The target is a non-specific serine/threonine protein kinase from Mycobacterium.

Target sequence: MDTVFGRYQLIEVIGEGAMGKVYRARDTKMRREVAVKVLAPELATEPGYRERFRREAYGVAQLNEPHVIPIHEADEIDGQLYLVMPVVDGTDVQALLNRDGHLTPELTVTIVEQVAVALDAAHEQGLVHRDVKPSNLLITDDEFVYLIDFGIARGEAARN

Starting binder sequence: MEETIEVKNFYIERTPDGSYVLTVDADDDVVYRLSKFVKGAEIEQDEKDGKTYFTLKFKPADDE

Computed backbone of the complex, before any changes:
């Protein structure tokens, strides 16, 4: 499968949910592997959603915070909003919980401390992340944590 | 030491006053252990839909 999406060659789905799909893809211009999150088309039809999407993506891009996954690009192709970000060699914390059934208290604190740093950085840019949960987090083998999903959903707007 | 010491789920939020609220699905013994890593945490117990949650409210560590 070589679905073309702008300059990106979508290789395989690596994540899927109500908000859209995340693909492992090749950036044919930069000749590197990236992750491309293509949002569900229904979201782009909601009033004000495109503006919020761009504002939040630009806000995240300005964070320069190691514990927040960087955004290479946020744009729209054929009515589909998308985000481009690096492929991170890490595991979804919700997936760890599903696999192991639990986390140790020590690992939980290690994760929470890093999320707190990410939330402080987001707050300084006027970004509010409602209730961060394990599905919003990636963790590497070295226990480095990334916040990967800023809620561009209505819940984020309702909290502000 | 038993392998029953576990955190089954968690949520974290930064409050407007600069505190953090950590909500955990864990037994109270585990929550007490968590509180030792989070200096000065205020701990509350809530029940929702027959499930017990613990909430720890705390300020960031001074390693900031």
């Amino acid at each position: 499968m070589d679905t073309v999406f702008g300059r990106y060659q979508l290789i395989e789905v690596i994540g899927e949910g109500a908000m859209g799909k995340v693909y492992r893809a090749r950036d044919t211009k930069m000749r590197r592997e990236v992750a491309v999150k293509v949002l569900a088309p229904e979201l782009a039809t909601e009033p004000g959603y495109r503006e919020r999407f761009r504002r939040e993506a630009y806000g995240v891009a300005q964070l320069n915070e190691p514990h927040v996954i960087p955004i290479h690009e946020a744009d729209e192709i054929d009515g589909q909003l998308y985000l481009v970000m690096p492929v991170v060699d890490g595991t979804d914390v919700q997936a760890l919980l599903n696999r192991d059934g639990h986390l140790t208290p020590e690992l939980t604190v290690t994760i929470v401390e890093q999320v707190a740093v990410a939330l402080d950085a987001a707050h300084e840019q006027g970004l509010v992340h409602r209730d961060v949960k394990p599905s919003n987090l990636l963790i590497t083998d070295d226990e480095f944590v990334y916040l990967i999903d800023f809620g561009i959903a209505r819940g984020e707007a309702a909290r502000n | 030491m038993e392998e029953t010491i576990e955190v089954k789920n968690f949520y974290i939020e930064r409050t407007p006053d600069g505190s953090y609220v950590l909500t955990v699905d864990a037994d109270d013994d585990v929550v007490y252990r968590l509180s030792k890593f989070v200096k000065g945490a205020e701990i509350e117990q809530d029940e929702k839909d027959g499930k017990t949650y613990f909430t720890l409210k705390f300020k960031p560590a001074d390693d900031e």

All structures and changes in binding described here are computed predictions, unconfirmed by measurement.

## Variant 1

After the binder replacements Glu13Tyr + Tyr20Asn + Leu22Val + Val30Ile, the modelled interface is plausibly less stable. In the starting design, strand residue Tyr20 lies against target Ala116 and hydrogen-bonds to its backbone and to Asp120. Leu22 touches target Val112, Val30 touches target Pro105, and Glu13 sits near the like-charged target Asp131. The variant cannot be placed reliably on the target. Shortening residues 20 and 22 may cost more than removing the repulsion gains.

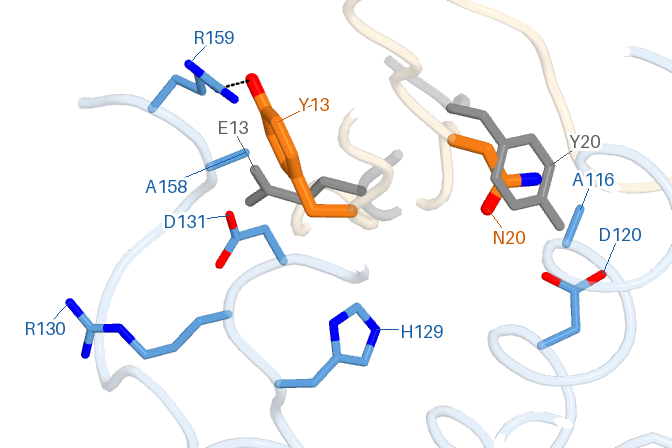
Glu13Tyr and Tyr20Asn near target Ala116, Asp120 and Asp131, with old side chains gray, new ones orange and target residues blue. In every panel, a dashed line is a polar contact in that particular model; the discussion ignores those that don't recur across predictions.

## Variant 2

There is reason to expect that Leu34Ile makes binding neither stronger nor weaker. Leu34, in the binder's helix, rests on target Pro105 and Thr108, while isoleucine keeps only the proline contact. Either hydrophobic shape seems adequate, and the starting design remains the running best.

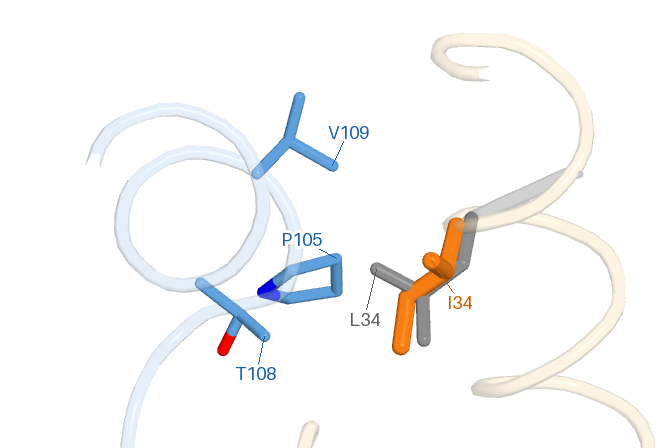
Leu34Ile beside target Pro105, Thr108 and Val109.

## Variant 3

With Glu6Val, predicted binding stays about level with the running best. This loop position touches target His102 either way. Valine also reaches target Leu103, and binder Phe58 settles against target Val112. Extra nonpolar contact need not bring an advantage, and the replacement is not kept.

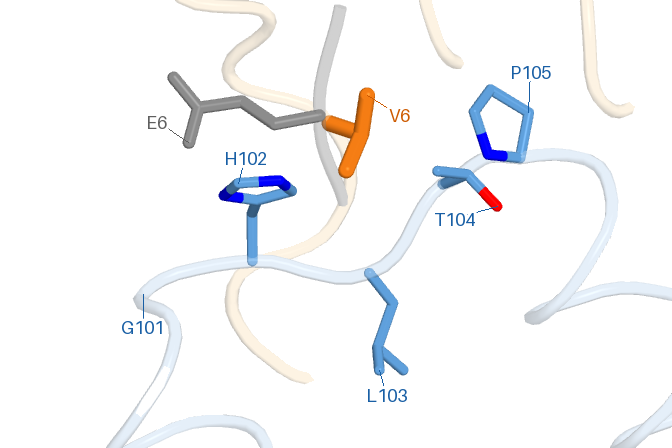
Glu6Val beside target His102 and Leu103.

## Variant 4

The binder bearing Asn9Ser + Phe10Leu + Glu13Leu + Phe58Tyr is predicted to engage the target less tightly than the running best does. No dependable bound structure emerges. Asn9 and Phe58 only graze the target, but Phe10, on the first strand, nestles among target Val93, Leu103, Pro134 and Leu137. Leucine may underfill this hydrophobic pocket, although the other replacements could share the blame.

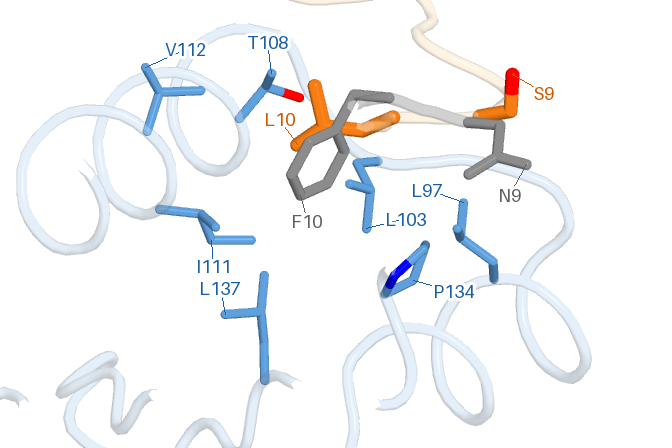
Phe10Leu and Asn9Ser near target Leu97, Leu103, Pro134 and Leu137.

## Variant 5

The modelled interface after Ile5Leu is plausibly more stable. Ile5, in the binder's opening loop, only brushes target Leu103 and Pro105, whereas leucine sits against the proline ring. Moving the side chain's branch farther from the backbone probably gives a better fit at the same size. This variant becomes the running best.

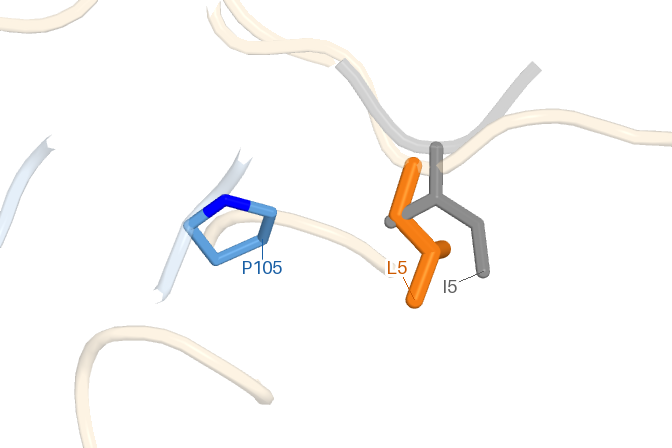
Ile5Leu beside target Pro105.

## Variant 6

There is reason to expect that Tyr20Ala makes binding much weaker. Alanine has neither the ring that covers target Ala116 nor the hydroxyl for hydrogen bonds to that residue's backbone and to Asp120, and the binder no longer finds a well-defined position. Because the replacement stands alone, it marks tyrosine as a likely anchor, which may also explain variant 1.

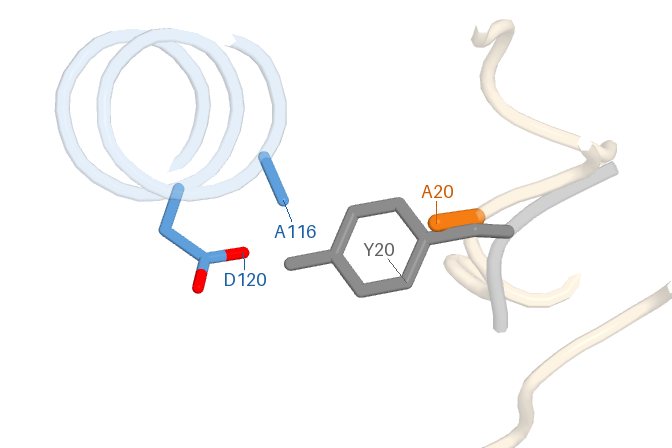
Tyr20Ala laid onto the earlier design's pose, beside target Ala116 and Asp120.

## Variant 7

With Val30Ala, predicted binding improves greatly over the running best. This helix position barely reaches target Pro105 before or after, so its own contacts do not explain the gain. New contacts appear elsewhere: binder Thr4 with target His102, Val7 with Pro105, and Phe37 with Glu106. Alanine is small and favors helices, and may let its surroundings settle more closely. The replacement is carried forward.

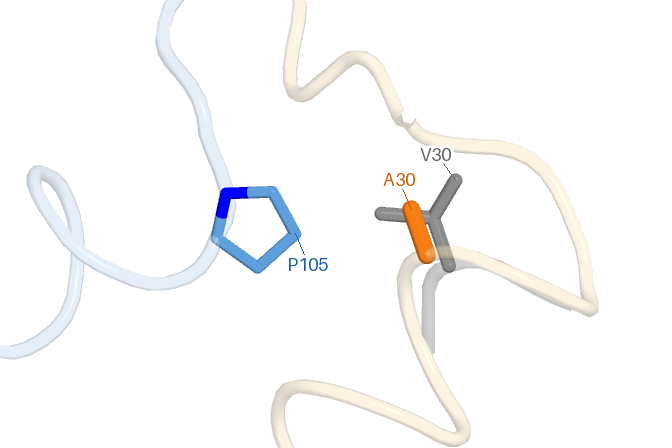
Val30Ala beside target Pro105.

## Variant 8

The binder bearing Glu6Gln + Glu13Arg + Pro16Asp + Pro60Phe is predicted to engage the target more tightly than the running best does. Arg13 lies against target Asp131, putting a positive charge where a negative one was. Phe60, in the closing loop, covers target Glu113 and Ala116, whereas proline made no lasting contact. Gln6 keeps the contact with target His102, and Asp16 skims target His123. Charge matching and the added ring are both reasonable explanations, but neither is isolated. All four replacements enter the running best.

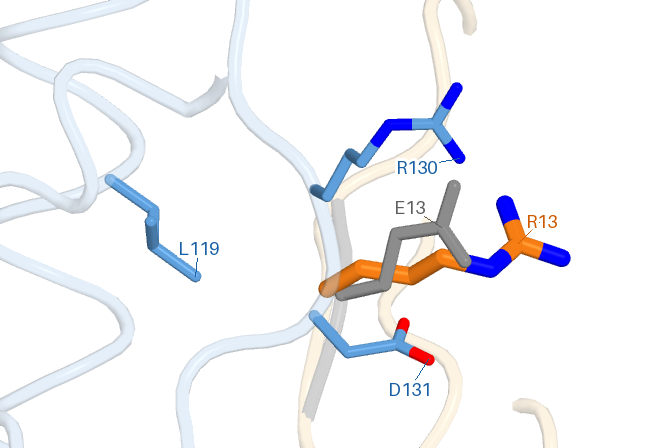
Glu13Arg near target Leu119, Arg130 and Asp131.

## Variant 9

The modelled interface after Gln6Glu + Ile12Val + Leu34Gly + Phe60Leu is plausibly far less stable. Gly34 gives up leucine's contacts with target Pro105 and Thr108, and its helix neighbors Arg33 and Phe37 lose target Pro105 and Glu106, respectively. Val12 keeps its backbone hydrogen bond to target Val132 but no longer packs against that residue. Leu60 loses target Glu113, while Glu6 still touches target His102. Glycine is a leading suspect, since it both removes a side chain and tends to loosen helices.

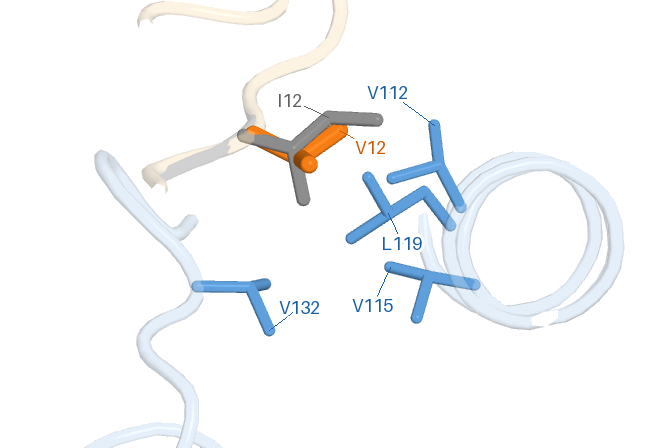
Ile12Val among target Val112, Val115, Leu119 and Val132.

## Variant 10

There is reason to expect that Leu5Gln + Val7Lys + Asp16Glu + Tyr20Gln makes binding much weaker. The variant's position on the target is uncertain. In the running best, Leu5 and Val7 both rest on target Pro105, and Val7 also touches Thr108 and forms a backbone hydrogen bond with target Leu103. Polar side chains probably suit this patch poorly. Asp16 is peripheral, but losing the Tyr20 ring could by itself account for the result.

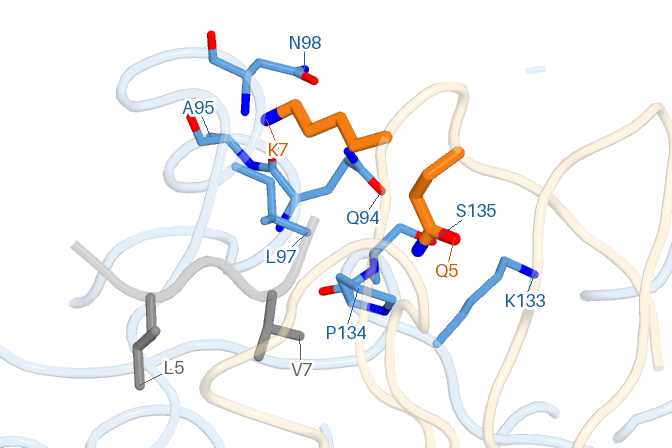
Val7Lys and Leu5Gln laid onto the earlier design's pose, with target Leu97, Lys133 and Pro134 drawn.

## Variant 11

With Asn9His, predicted binding persists essentially unchanged. Asn9, on the first strand, grazes target Leu97 and Pro134. Histidine sets its ring against the proline, but binder Ile12 loses contact with target Val115. The gain and loss may offset each other, and asparagine stays.

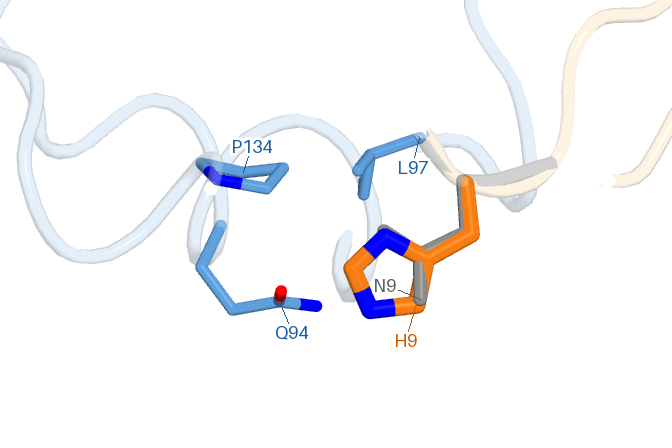
Asn9His near target Gln94, Leu97 and Pro134.

## Variant 12

The binder bearing Gln6Glu + Ile12Leu + Asp27Ser + Asp29Glu is predicted to engage the target about as tightly as the running best does. Leu12 retains target Val112 and Val115 and trades packing on Val132 for Leu119, with the backbone hydrogen bond intact. Glu6 still meets target His102, and positions 27 and 29 make no lasting contact. The hydrophobic site around residue 12 seems to accept another shape, but nothing is carried forward.

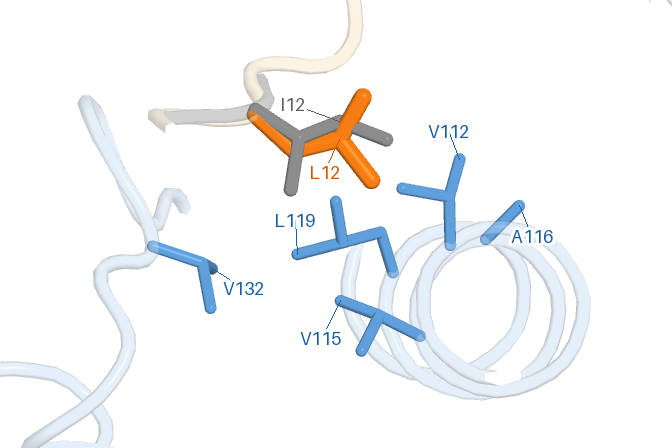
Ile12Leu among target Val112, Val115, Leu119 and Val132.

## Variant 13

The modelled interface after Met1Ser + Glu2Pro + Leu34Ile + Phe37Tyr is plausibly more stable. Ile34 keeps target Pro105 and exchanges Thr108 for Val109. Tyr37 stays on target Val109 but leaves Glu106, and binder Val7 shifts from target Pro105 to Leu103. The first two residues have no sustained contact either way. Leu34Ile alone was neutral in variant 2, so the gain may depend on the other replacements or the changed background; the contacts do not settle this. The whole set joins the running best.

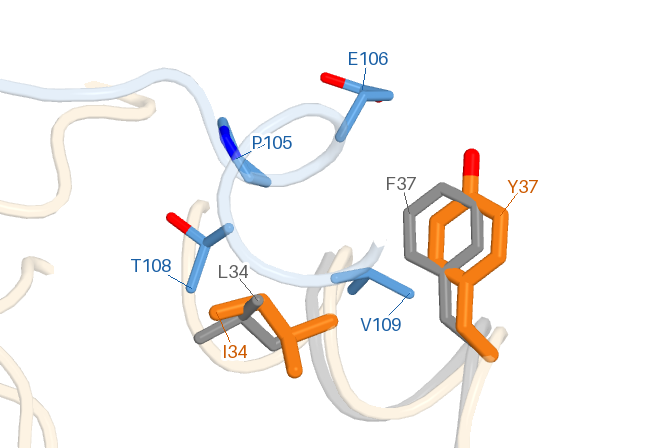
Leu34Ile and Phe37Tyr along target Pro105, Glu106, Thr108 and Val109.

## Variant 14

There is reason to expect that Lys8Arg + Arg14Gly + Asp16Met + Phe60Tyr leaves binding about as strong as before. Arg14, on the first strand, packs against target Leu119 and His123, hydrogen-bonds to the histidine and forms a salt bridge with target Asp120. Glycine leaves only glancing contact. Tyr60 keeps target Glu113 and Ala116 but loses Val112, while positions 8 and 16 remain marginal. Arg14 may therefore matter less than its contacts suggest, unless the other replacements compensate. The running best stands.

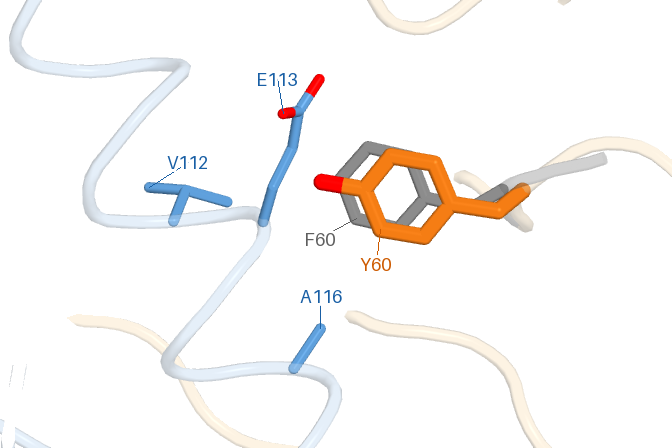
Phe60Tyr beside target Val112, Glu113 and Ala116.

## Variant 15

With Ile12Val, predicted binding holds at about the level of the running best. Valine loses packing on target Val132 but preserves the backbone hydrogen bond and the contacts with Val112 and Val115. Elsewhere, binder Tyr37 gains a hydrogen bond to target Glu106. Ile12 is retained, but the result suggests that the large loss in variant 9 came mainly from the other replacements.

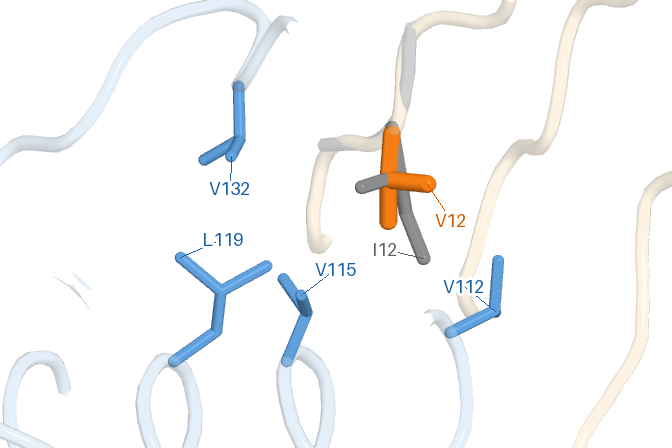
Ile12Val beside target Val112, Val115, Leu119 and Val132.

## Variant 16

The binder bearing Lys8Ser + Ile12Lys + Ala30Tyr + Phe60Tyr is predicted to engage the target far less tightly than the running best does. It adopts no reliable pose. Lysine would bring a charge among target Val112, Val115 and Val132, where Ile12 sits, and Tyr30 adds bulk near target Pro105, where a smaller residue helped. Either could be costly. Lys8 barely contacts the target, and Tyr60 was tolerated in variant 14, so those replacements are less suspect.

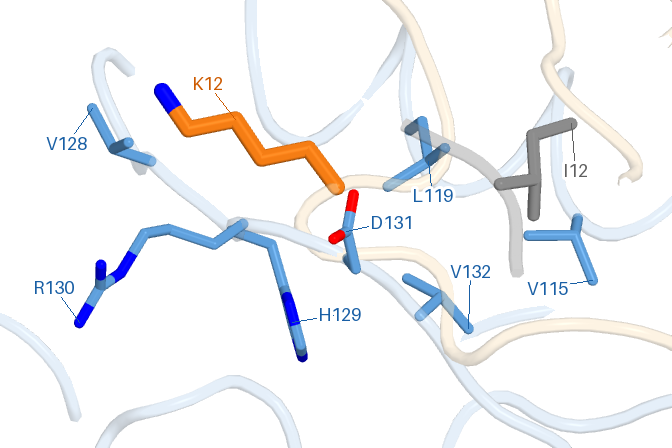
Ile12Lys laid onto the earlier design's pose, near target Val115, Leu119 and Val132.

## Variant 17

The modelled interface after Asn9Asp + Ile12Phe + Arg13Glu + Arg33Glu is plausibly about as stable as before. Phe12 keeps the backbone hydrogen bond and spreads across target Val112, Val115, Ala116 and Leu119, while Asp9 stays peripheral. The charge reversals remove the salt bridges from binder Arg13 to target Asp131 and from binder Arg33 to target Glu106. Broader hydrophobic packing may offset their loss, or the bridges may contribute little. The variant is not adopted.

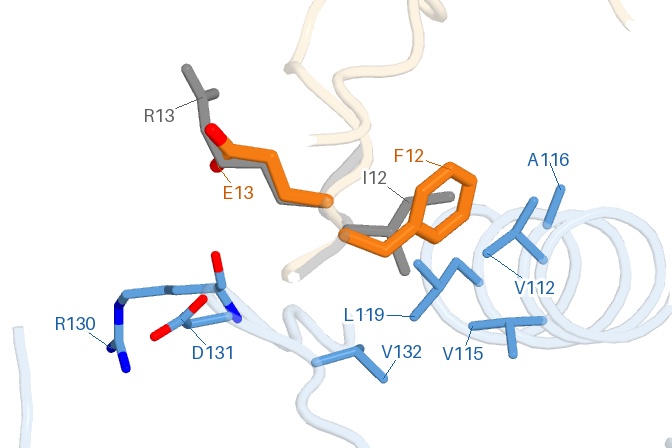
Ile12Phe and Arg13Glu near target Val112, Val115, Ala116, Leu119 and Asp131.

## The final design and what the target favors

The best design overall is variant 13, which has a confidently modelled interface and is predicted to bind far better than the start. It carries Met1Ser + Glu2Pro + Ile5Leu + Glu6Gln + Glu13Arg + Pro16Asp + Val30Ala + Leu34Ile + Phe37Tyr + Pro60Phe.

Final binder sequence: SPETLQVKNFYIRRTDDGSYVLTVDADDDAVYRISKYVKGAEIEQDEKDGKTYFTLKFKFADDE

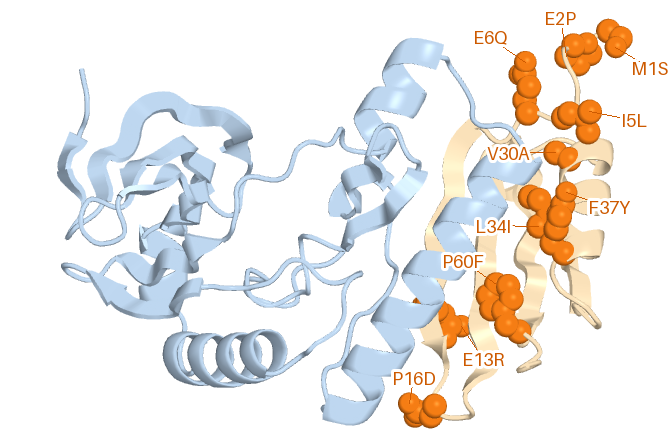
The final complex, with the target pale blue, the binder pale orange and side chains that differ from the start as orange spheres.

The predictions favor a largely hydrophobic interface, held in register by backbone hydrogen bonds from binder residues 7 and 12 to target Leu103 and Val132. The clearest side-chain requirement is Tyr20, with its ring on target Ala116 and its hydroxyl toward Asp120. Phe10 appears suited to the pocket formed by target Val93, Leu103, Ile111, Pro134 and Leu137. Binder position 12, beside target Val112 and Val115, accepts isoleucine or valine and, in combinations, leucine or phenylalanine.

Around target Pro105, the predictions favor leucine at binder position 5, a small alanine at 30, and leucine or isoleucine at 34. Aromatic rings at binder positions 37 and 60 cover target Val109 and the Glu113–Ala116 surface, although neither was tested alone. Binder Arg13, Arg14 and Arg33 complement target Asp131, Asp120 and Glu106, but each was lost in a combination without a clear predicted penalty.

Above all, the predictions argue against removing Tyr20. With less certainty, because these replacements came in groups, they also disfavor shrinking Phe10, placing polar or charged side chains at binder positions 5, 7 and 12, adding bulk at 30, and putting glycine at 34.